The starting design was a 74-residue minibinder directed at an acetyltransferase (GNAT) domain-containing protein from Methylobacillus rhizosphaerae.

Target sequence: MLATPNLGELFSEYASEAAIPDLGAPIVHYDSYRTMESAGLLHIFAAFDGDHLIGFLVMIASIYPHFGKLLASTESYFVSKSHRHTGAGLKLMAIAEQKARELGAIGFYVSAPLNGVLDRLIERKGFNLTNRVFFKSFSNSGDSHV

Starting design: SPDDNLPASMSLEEKQELRRRVEARGLDFENFANGYLQLAHELEAEGRERSRDEIIAEVFRAQEKHRVRFYVPQ

A model of the two together, with the target as the first chain:
Amino acid sequence: MLATPNLGELFSEYASEAAIPDLGAPIVHYDSYRTMESAGLLHIFAAFDGDHLIGFLVMIASIYPHFGKLLASTESYFVSKSHRHTGAGLKLMAIAEQKARELGAIGFYVSAPLNGVLDRLIERKGFNLTNRVFFKSFSNSGDSHV
Amino acid sequence: SPDDNLPASMSLEEKQELRRRVEARGLDFENFANGYLQLAHELEAEGRERSRDEIIAEVFRAQEKHRVRFYVPQ
């Protein structure tokens, strides 16, 4: 997946859609991904149309120390707009879920952008809302002038 | 169930006929129903509602044009 010729193009599309005003666009931290993958914590799923990479799902699977339970969660999840009607997005999620079950995970968390398509449909795929995540930016300290 | 991804207004007989059409064209019905659900929600989010039949036609077009394969880590 990391060696595909169009990874940069797909990631640029993802970054433009996933940008948070105060965080900017996400960027790929290859060394961190390789380290986590080699440790068995990170699992990368990909979708291709021919040789063209059109989607990915990055899953973290780790033991929560408090309960001694393995849980999986999406770290990033994107399908190119050109292929959203292909079913690839939901197929990637189903494949990742199956891998999580094979790893022995007791559950699978999926992060959905607020008010996005995934947010609207995820409960129909058997997920329940358990948490809301709130972000506080420190970069707004520029308002500190009196 | 893939049937739950299709409109509640679609009768069981209509869903069975759609399954036959999808499979006759060499497509997977579960994946077709997933494509339907996603497109319907995308159109609603964009304020571009289309009829059931228009959504079905677009999903057929997309899935016949693109034959997606998947990489699964070991």

The binder's second helix lay against target L90, V117, R120, L121 and R124, and its third helix met the target loop at H85 and T86. A short binder strand paired with the target strand through backbone hydrogen bonds from R69 to F48 and from Y71 to A46. Between these two binder residues, F70 nestled among target A47, A88, K91, L92 and I95.

All structures here were computed rather than measured, and every verdict on binding rests on a predicted interface score. Each candidate was compared with the parent sequence, the best design up to that point.

## Candidate 1: D4->N

Binder D4, in the N-terminal loop, made a backbone hydrogen bond to target R124. Replacing it with asparagine left the score essentially unchanged, and the starting design remained the parent sequence. N4 kept the bond, as might be expected of a contact made by the backbone.

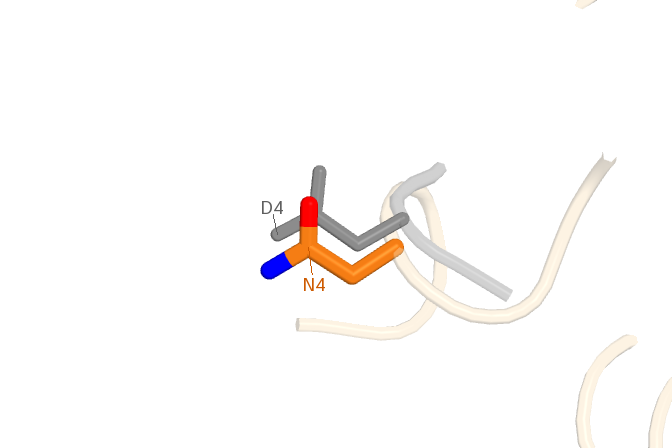
D4->N, with no target residue near enough to draw; in the close-ups the old side chain is gray, the new one orange and target residues blue. Throughout, dashed lines are the polar contacts of just the one model drawn; the description keeps to bonds found in a majority of the models.

## Candidate 2: Q38->Y and H41->L

Both substitutions lay in the second helix, where Q38 only grazed the target near R84, L90 and V117, and H41 rested on target R120 and L121. The candidate was superior by the score and became the parent sequence. Y38 lay against target R84 and V117, L41 met V117 and L121, and binder Q63 gained a hydrogen bond to the target's H85 backbone. Better coverage of a partly nonpolar surface was the likely reason, although neither substitution could be credited alone.

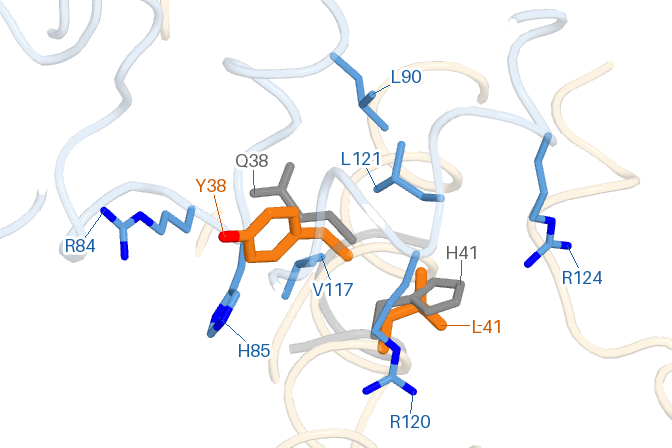
Q38->Y and H41->L among target R84, H85, L90, V117, R120, L121 and R124.

## Candidate 3: N31->R

N31, earlier in the same helix, hydrogen-bonded to the backbone of target T86 and touched G87. With arginine there, the candidate scored level with the parent sequence and was set aside. R31 preserved the hydrogen bond but lost the G87 contact, so its extra length apparently offered nothing useful.

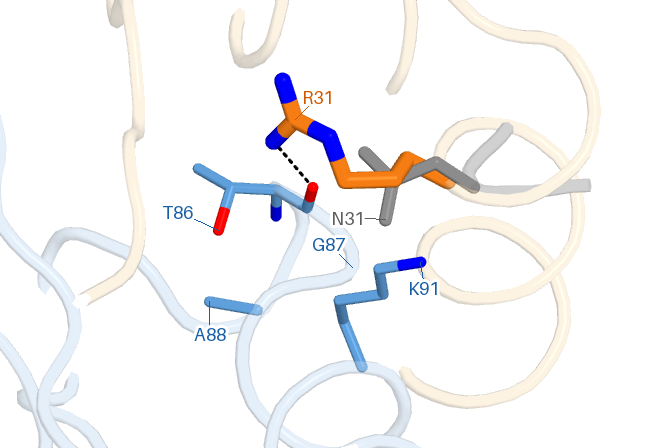
N31->R beside target T86, G87, A88 and K91.

## Candidate 4: N34->Y

One helical turn along, N34 touched target L90 and hydrogen-bonded to K125. Tyrosine in its place was inferior by the score and was not kept. The ring reached target G87, L90 and L121, but both this position and binder N5 lost their hydrogen bonds to K125. The added packing probably did not compensate for those polar contacts.

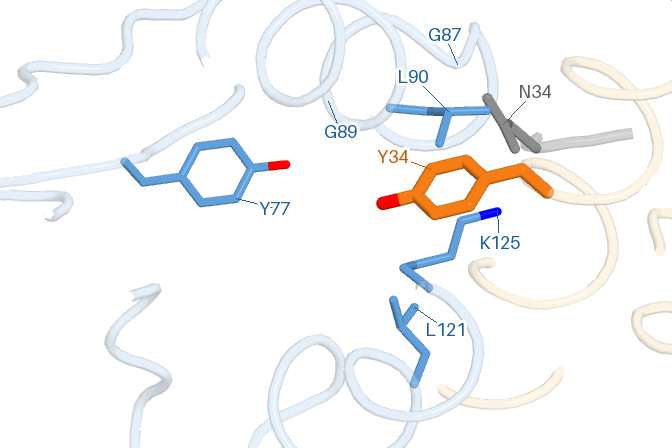
N34->Y with target Y77, G87, G89, L90, L121 and K125.

## Candidate 5: N34->S

The same asparagine, spanning target L90 and K125, was next replaced by serine. By the score, this candidate was inferior to the parent sequence, which was retained. S34 still touched L90 but made no bond to K125, and binder Q63 lost its bond to the target's H85 backbone. Since a larger and a smaller residue both fared poorly, asparagine's particular reach and hydrogen bonding seemed to suit the site.

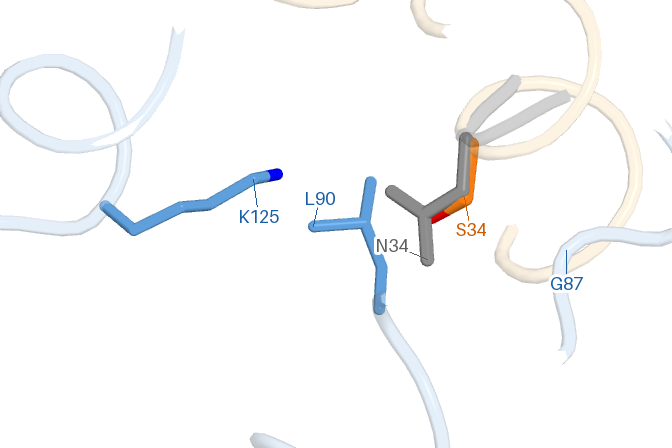
N34->S near target G87, L90 and K125.

## Candidate 6: E44->V and V68->G

E44, in the second helix, had only marginal contact with target R120, while V68, in the loop before the binder's strand, leaned on target T86. The double substitution was far inferior by the score and was discarded. No reliable bound arrangement was predicted, so new contacts could not be assigned. Glycine may have removed packing and loosened the approach to the strand, but valine, which favors helices less than glutamate, could also have contributed.

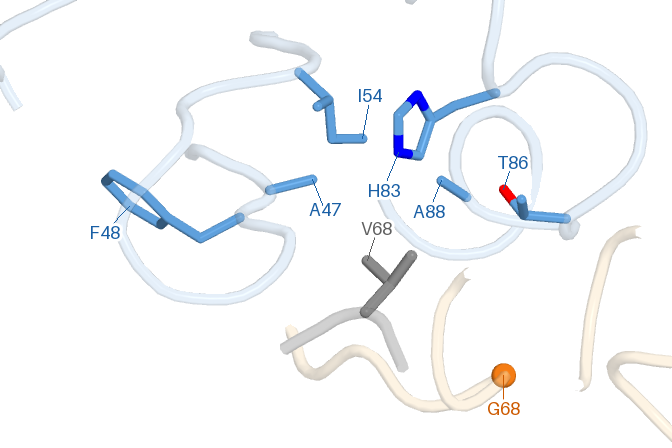
V68->G, laid onto the earlier design's pose, with target A47, F48, I54, H83, T86 and A88.

## Candidate 7: E42->K

In the parent sequence, E42 of the second helix hydrogen-bonded to target H85. Reversing its charge gave a candidate that was inferior by the score, so glutamate stayed. K42 lay against target H85 and V117 without forming that bond, and binder Q63 lost its bond to the H85 backbone. Lysine cannot accept a hydrogen bond as a carboxylate can, which may explain the decline.

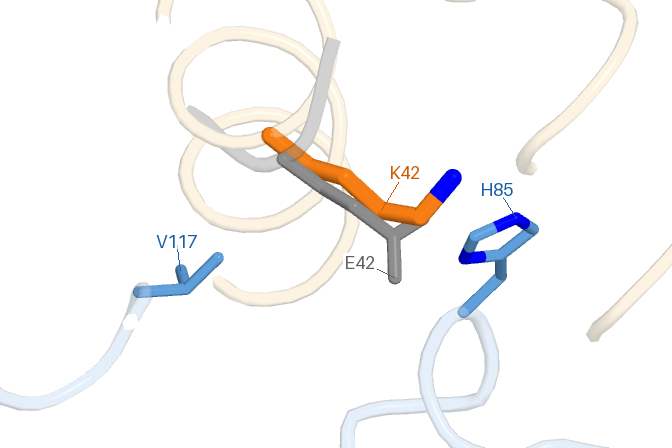
E42->K beside target H85 and V117.

## Candidate 8: Y38->I

Y38, resting on target R84 and V117, was exchanged for isoleucine. The score hardly distinguished the two designs, and tyrosine was retained. I38 kept the contact with R84 and traded V117 for L90, which suggested that an aromatic ring was not essential here.

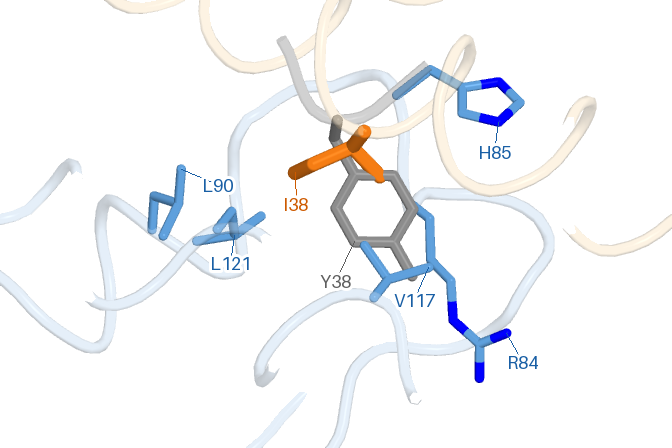
Y38->I among target R84, H85, L90, V117 and L121.

## Candidate 9: V72->M

Just beyond the binder's strand, V72 sat against target F45 and I95. The methionine variant proved inferior by the score and was dropped. M72 touched the same residues, so the contacts did not explain the result. A compact, branched side chain may simply have fitted better than a long, flexible one.

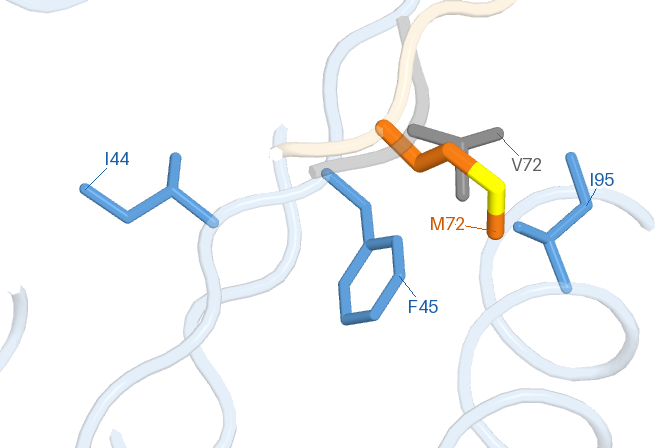
V72->M next to target I44, F45 and I95.

## Candidate 10: Y38->L

Leucine was now placed at position 38, where tyrosine contacted target R84 and V117. The result was inferior by the score, leaving the parent sequence in place. L38 touched only target L90; elsewhere, binder E42 lost its bond to H85 and V68 its contact with T86. Tyrosine and isoleucine had both reached R84, so shape probably mattered as well as hydrophobicity.

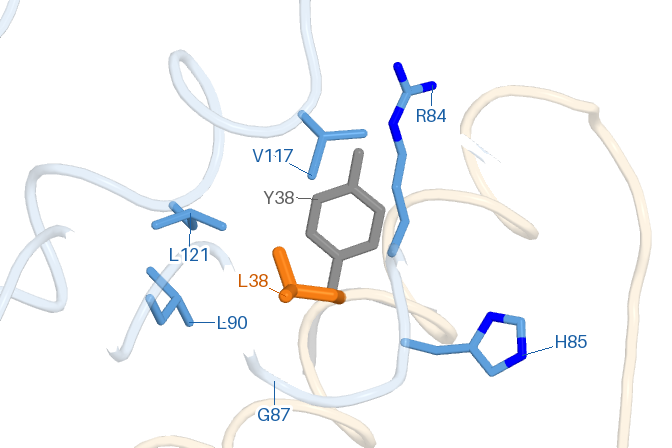
Y38->L with target R84, H85, G87, L90, V117 and L121.

## Candidate 11: N5->Q and Q74->K

These substitutions lay near opposite ends of the binder. N5 hydrogen-bonded to target K125, and Q74 made a backbone hydrogen bond to target K99. Together they made no appreciable difference to the score and were not carried forward. Both bonds survived, plausibly because glutamine retains an amide and the other bond needed only backbone. Binder Q63 lost its bond to the target's H85 backbone without evident cost.

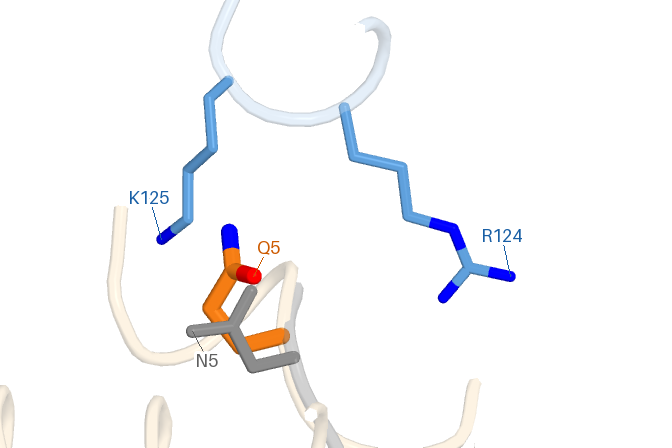
N5->Q near target R124 and K125.

## Candidate 12: N31->D

Aspartate replaced N31, which bonded to the target's T86 backbone and touched G87. This candidate was comparable to the parent sequence by the score and was not adopted. D31 gave up both contacts and formed a salt bridge with target K91, apparently exchanging one polar interaction for another of similar value.

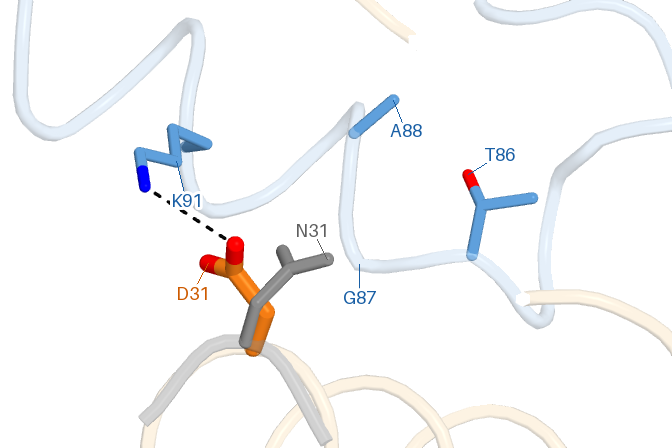
N31->D beside target T86, G87, A88 and K91.

## Candidate 13: D4->N and A62->V

D4 by now scarcely reached target R124, while A62, in the third helix, touched target H85. Changing both left the score about where it was, and the parent sequence stood. N4 remained peripheral, V62 contacted target H85 and T86, and binder Y38 also met H85. There seemed to be room for valine, but the extra contacts brought no clear benefit.

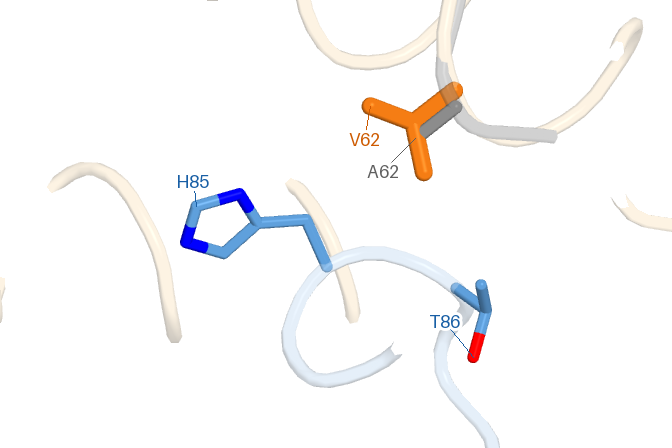
A62->V against target H85 and T86.

## Candidate 14: Q63->M

Q63, also in the third helix, lay on target T86 and hydrogen-bonded to the backbone of H85 and T86. Methionine was superior by the score, and this candidate became the parent sequence. M63 kept the packing on T86 without either bond, while binder A45 gained contact with target R120, and E58 with H85. The glutamine's bonds may have barely repaid the cost of taking its amide out of water, whereas methionine could cover the surface more cheaply.

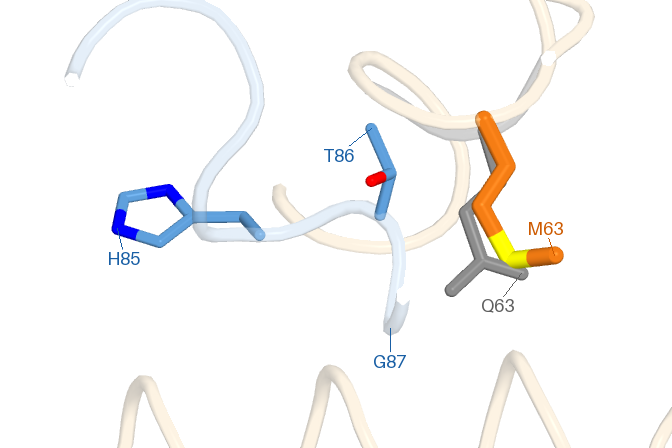
Q63->M with target H85, T86 and G87.

## Candidate 15: N31->L

In the new parent sequence, N31 only brushed target T86, G87 and K91. Substituting leucine produced a candidate far superior by the score, and it was carried forward. L31 settled against G87 and K91, and binder N34 gained a hydrogen bond to the G87 backbone. Leucine probably fitted the space over the glycine and along the lysine's hydrocarbon stem. Arginine and aspartate had offered no such gain, though both were tested before M63 was present.

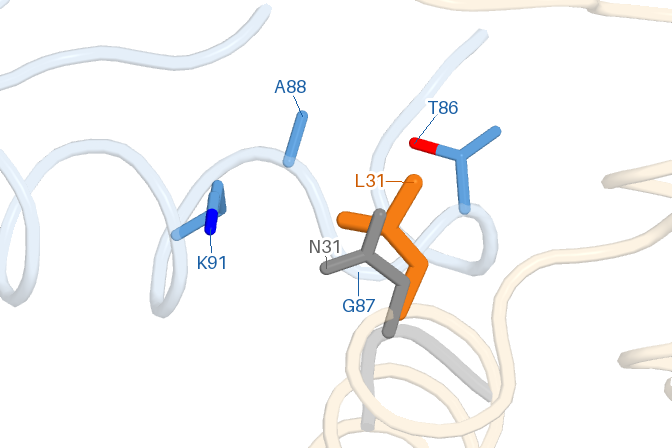
N31->L beside target T86, G87, A88 and K91.

## Candidate 16: E58->R and Y71->V

E58, in the third helix, touched and hydrogen-bonded to target H85, while Y71 paired through its backbone with target A46. The candidate was neither superior nor inferior by the score, and neither substitution was kept. R58 largely withdrew from H85, whereas V71 maintained the strand pairing and added contact with target F48. Either both changes mattered little or their effects offset each other.

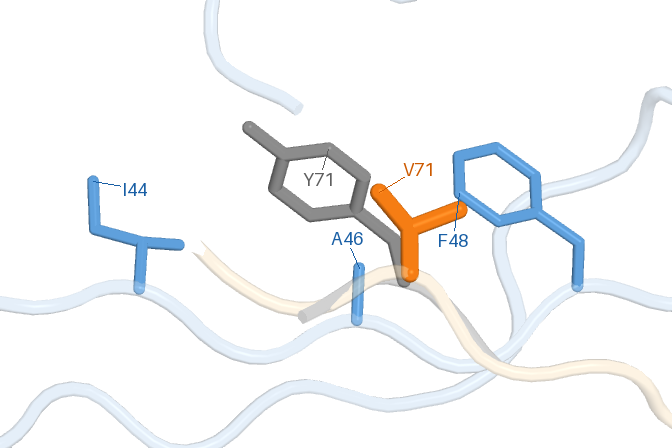
Y71->V alongside target I44, A46 and F48.

## Candidate 17: Y38->L and L41->E

Y38 contacted target R84 and V117, and L41 lay on target R120 and L121. Their joint replacement was inferior by the score and was rejected. E41 formed a salt bridge with R120 and still touched L121, but L38 shifted to G87 and L90, again missing R84. Binder N34 also lost its bond to the G87 backbone. Because Y38->L had been unfavorable alone in an earlier parent sequence, the decline could not be pinned on the glutamate.

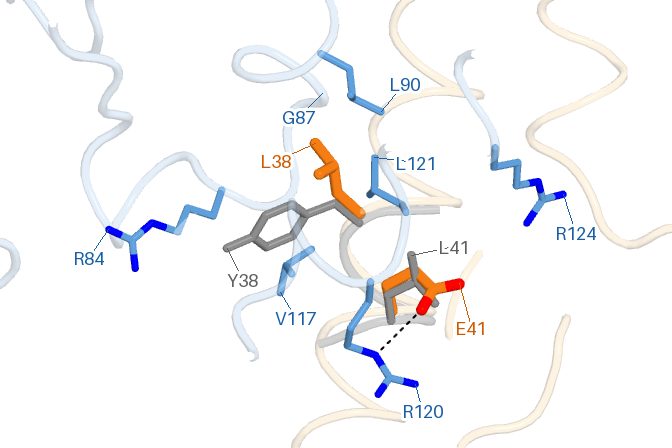
Y38->L and L41->E among target R84, G87, L90, V117, R120, L121 and R124.

## Candidate 18: E42->S

E42, which hydrogen-bonded to target H85 and rested on V117, was shortened to serine. The score rated this candidate inferior, and the parent sequence was kept. S42 made no bond to H85 and hardly reached V117, while binder L41 lost contact with target R120. Lysine had also forfeited the H85 bond, supporting the inference that this interaction was valuable.

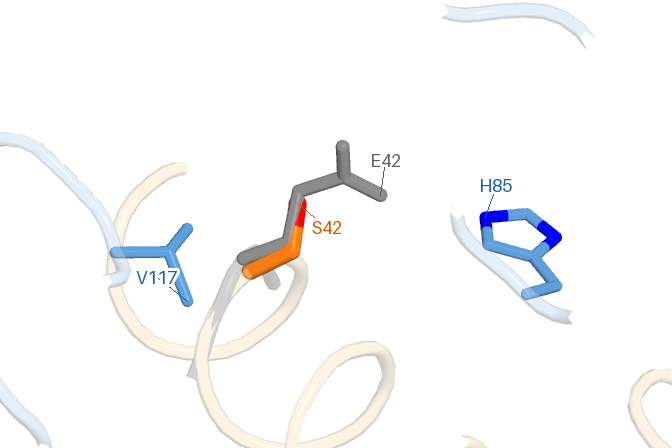
E42->S near target H85 and V117.

## The resulting design

Candidate 15 was the best design overall, carrying N31->L, Q38->Y, H41->L and Q63->M. It was far superior to the starting design by the score, and its interface was predicted with confidence.

Final sequence: SPDDNLPASMSLEEKQELRRRVEARGLDFELFANGYLYLALELEAEGRERSRDEIIAEVFRAMEKHRVRFYVPQ

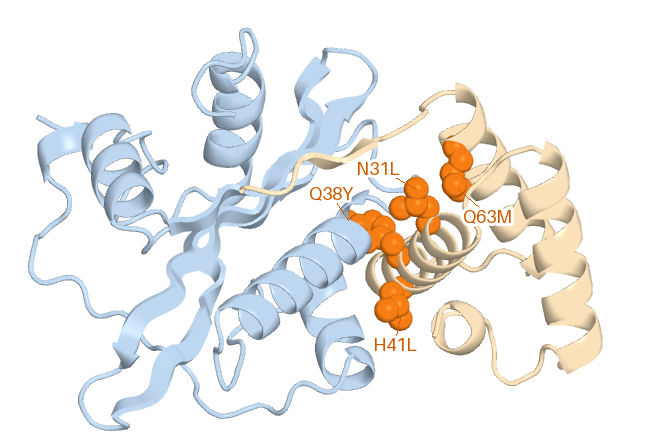
The whole final complex, with the target pale blue, the binder pale orange and side chains that differ from the start as orange spheres.

## What the target wanted

The predictions favored nonpolar coverage of the target's R84 to K91 stretch and the nearby helix bearing V117 and L121. On the binder, this meant leucine at 31 against G87 and K91, methionine at 63 against T86, and tyrosine or isoleucine at 38 reaching R84. Leucine at 41 covered R120 and L121, though its benefit was never isolated.

Two polar side chains were favored as well: glutamate at 42, bonding to target H85, and asparagine at 34, which bonded first to target K125 and finally to the G87 backbone. The strand pairing through binder R69 and Y71 persisted, as did the packing of F70, which was never varied. Compact valine at 72 was preferred against target F45 and I95.

The predictions argued against tyrosine or serine at 34, leucine at 38, lysine or serine at 42, methionine at 72 and especially the combination of E44->V with V68->G. Conservative changes near the binder's termini gained nothing, and neither candidate that added a salt bridge was superior by the score.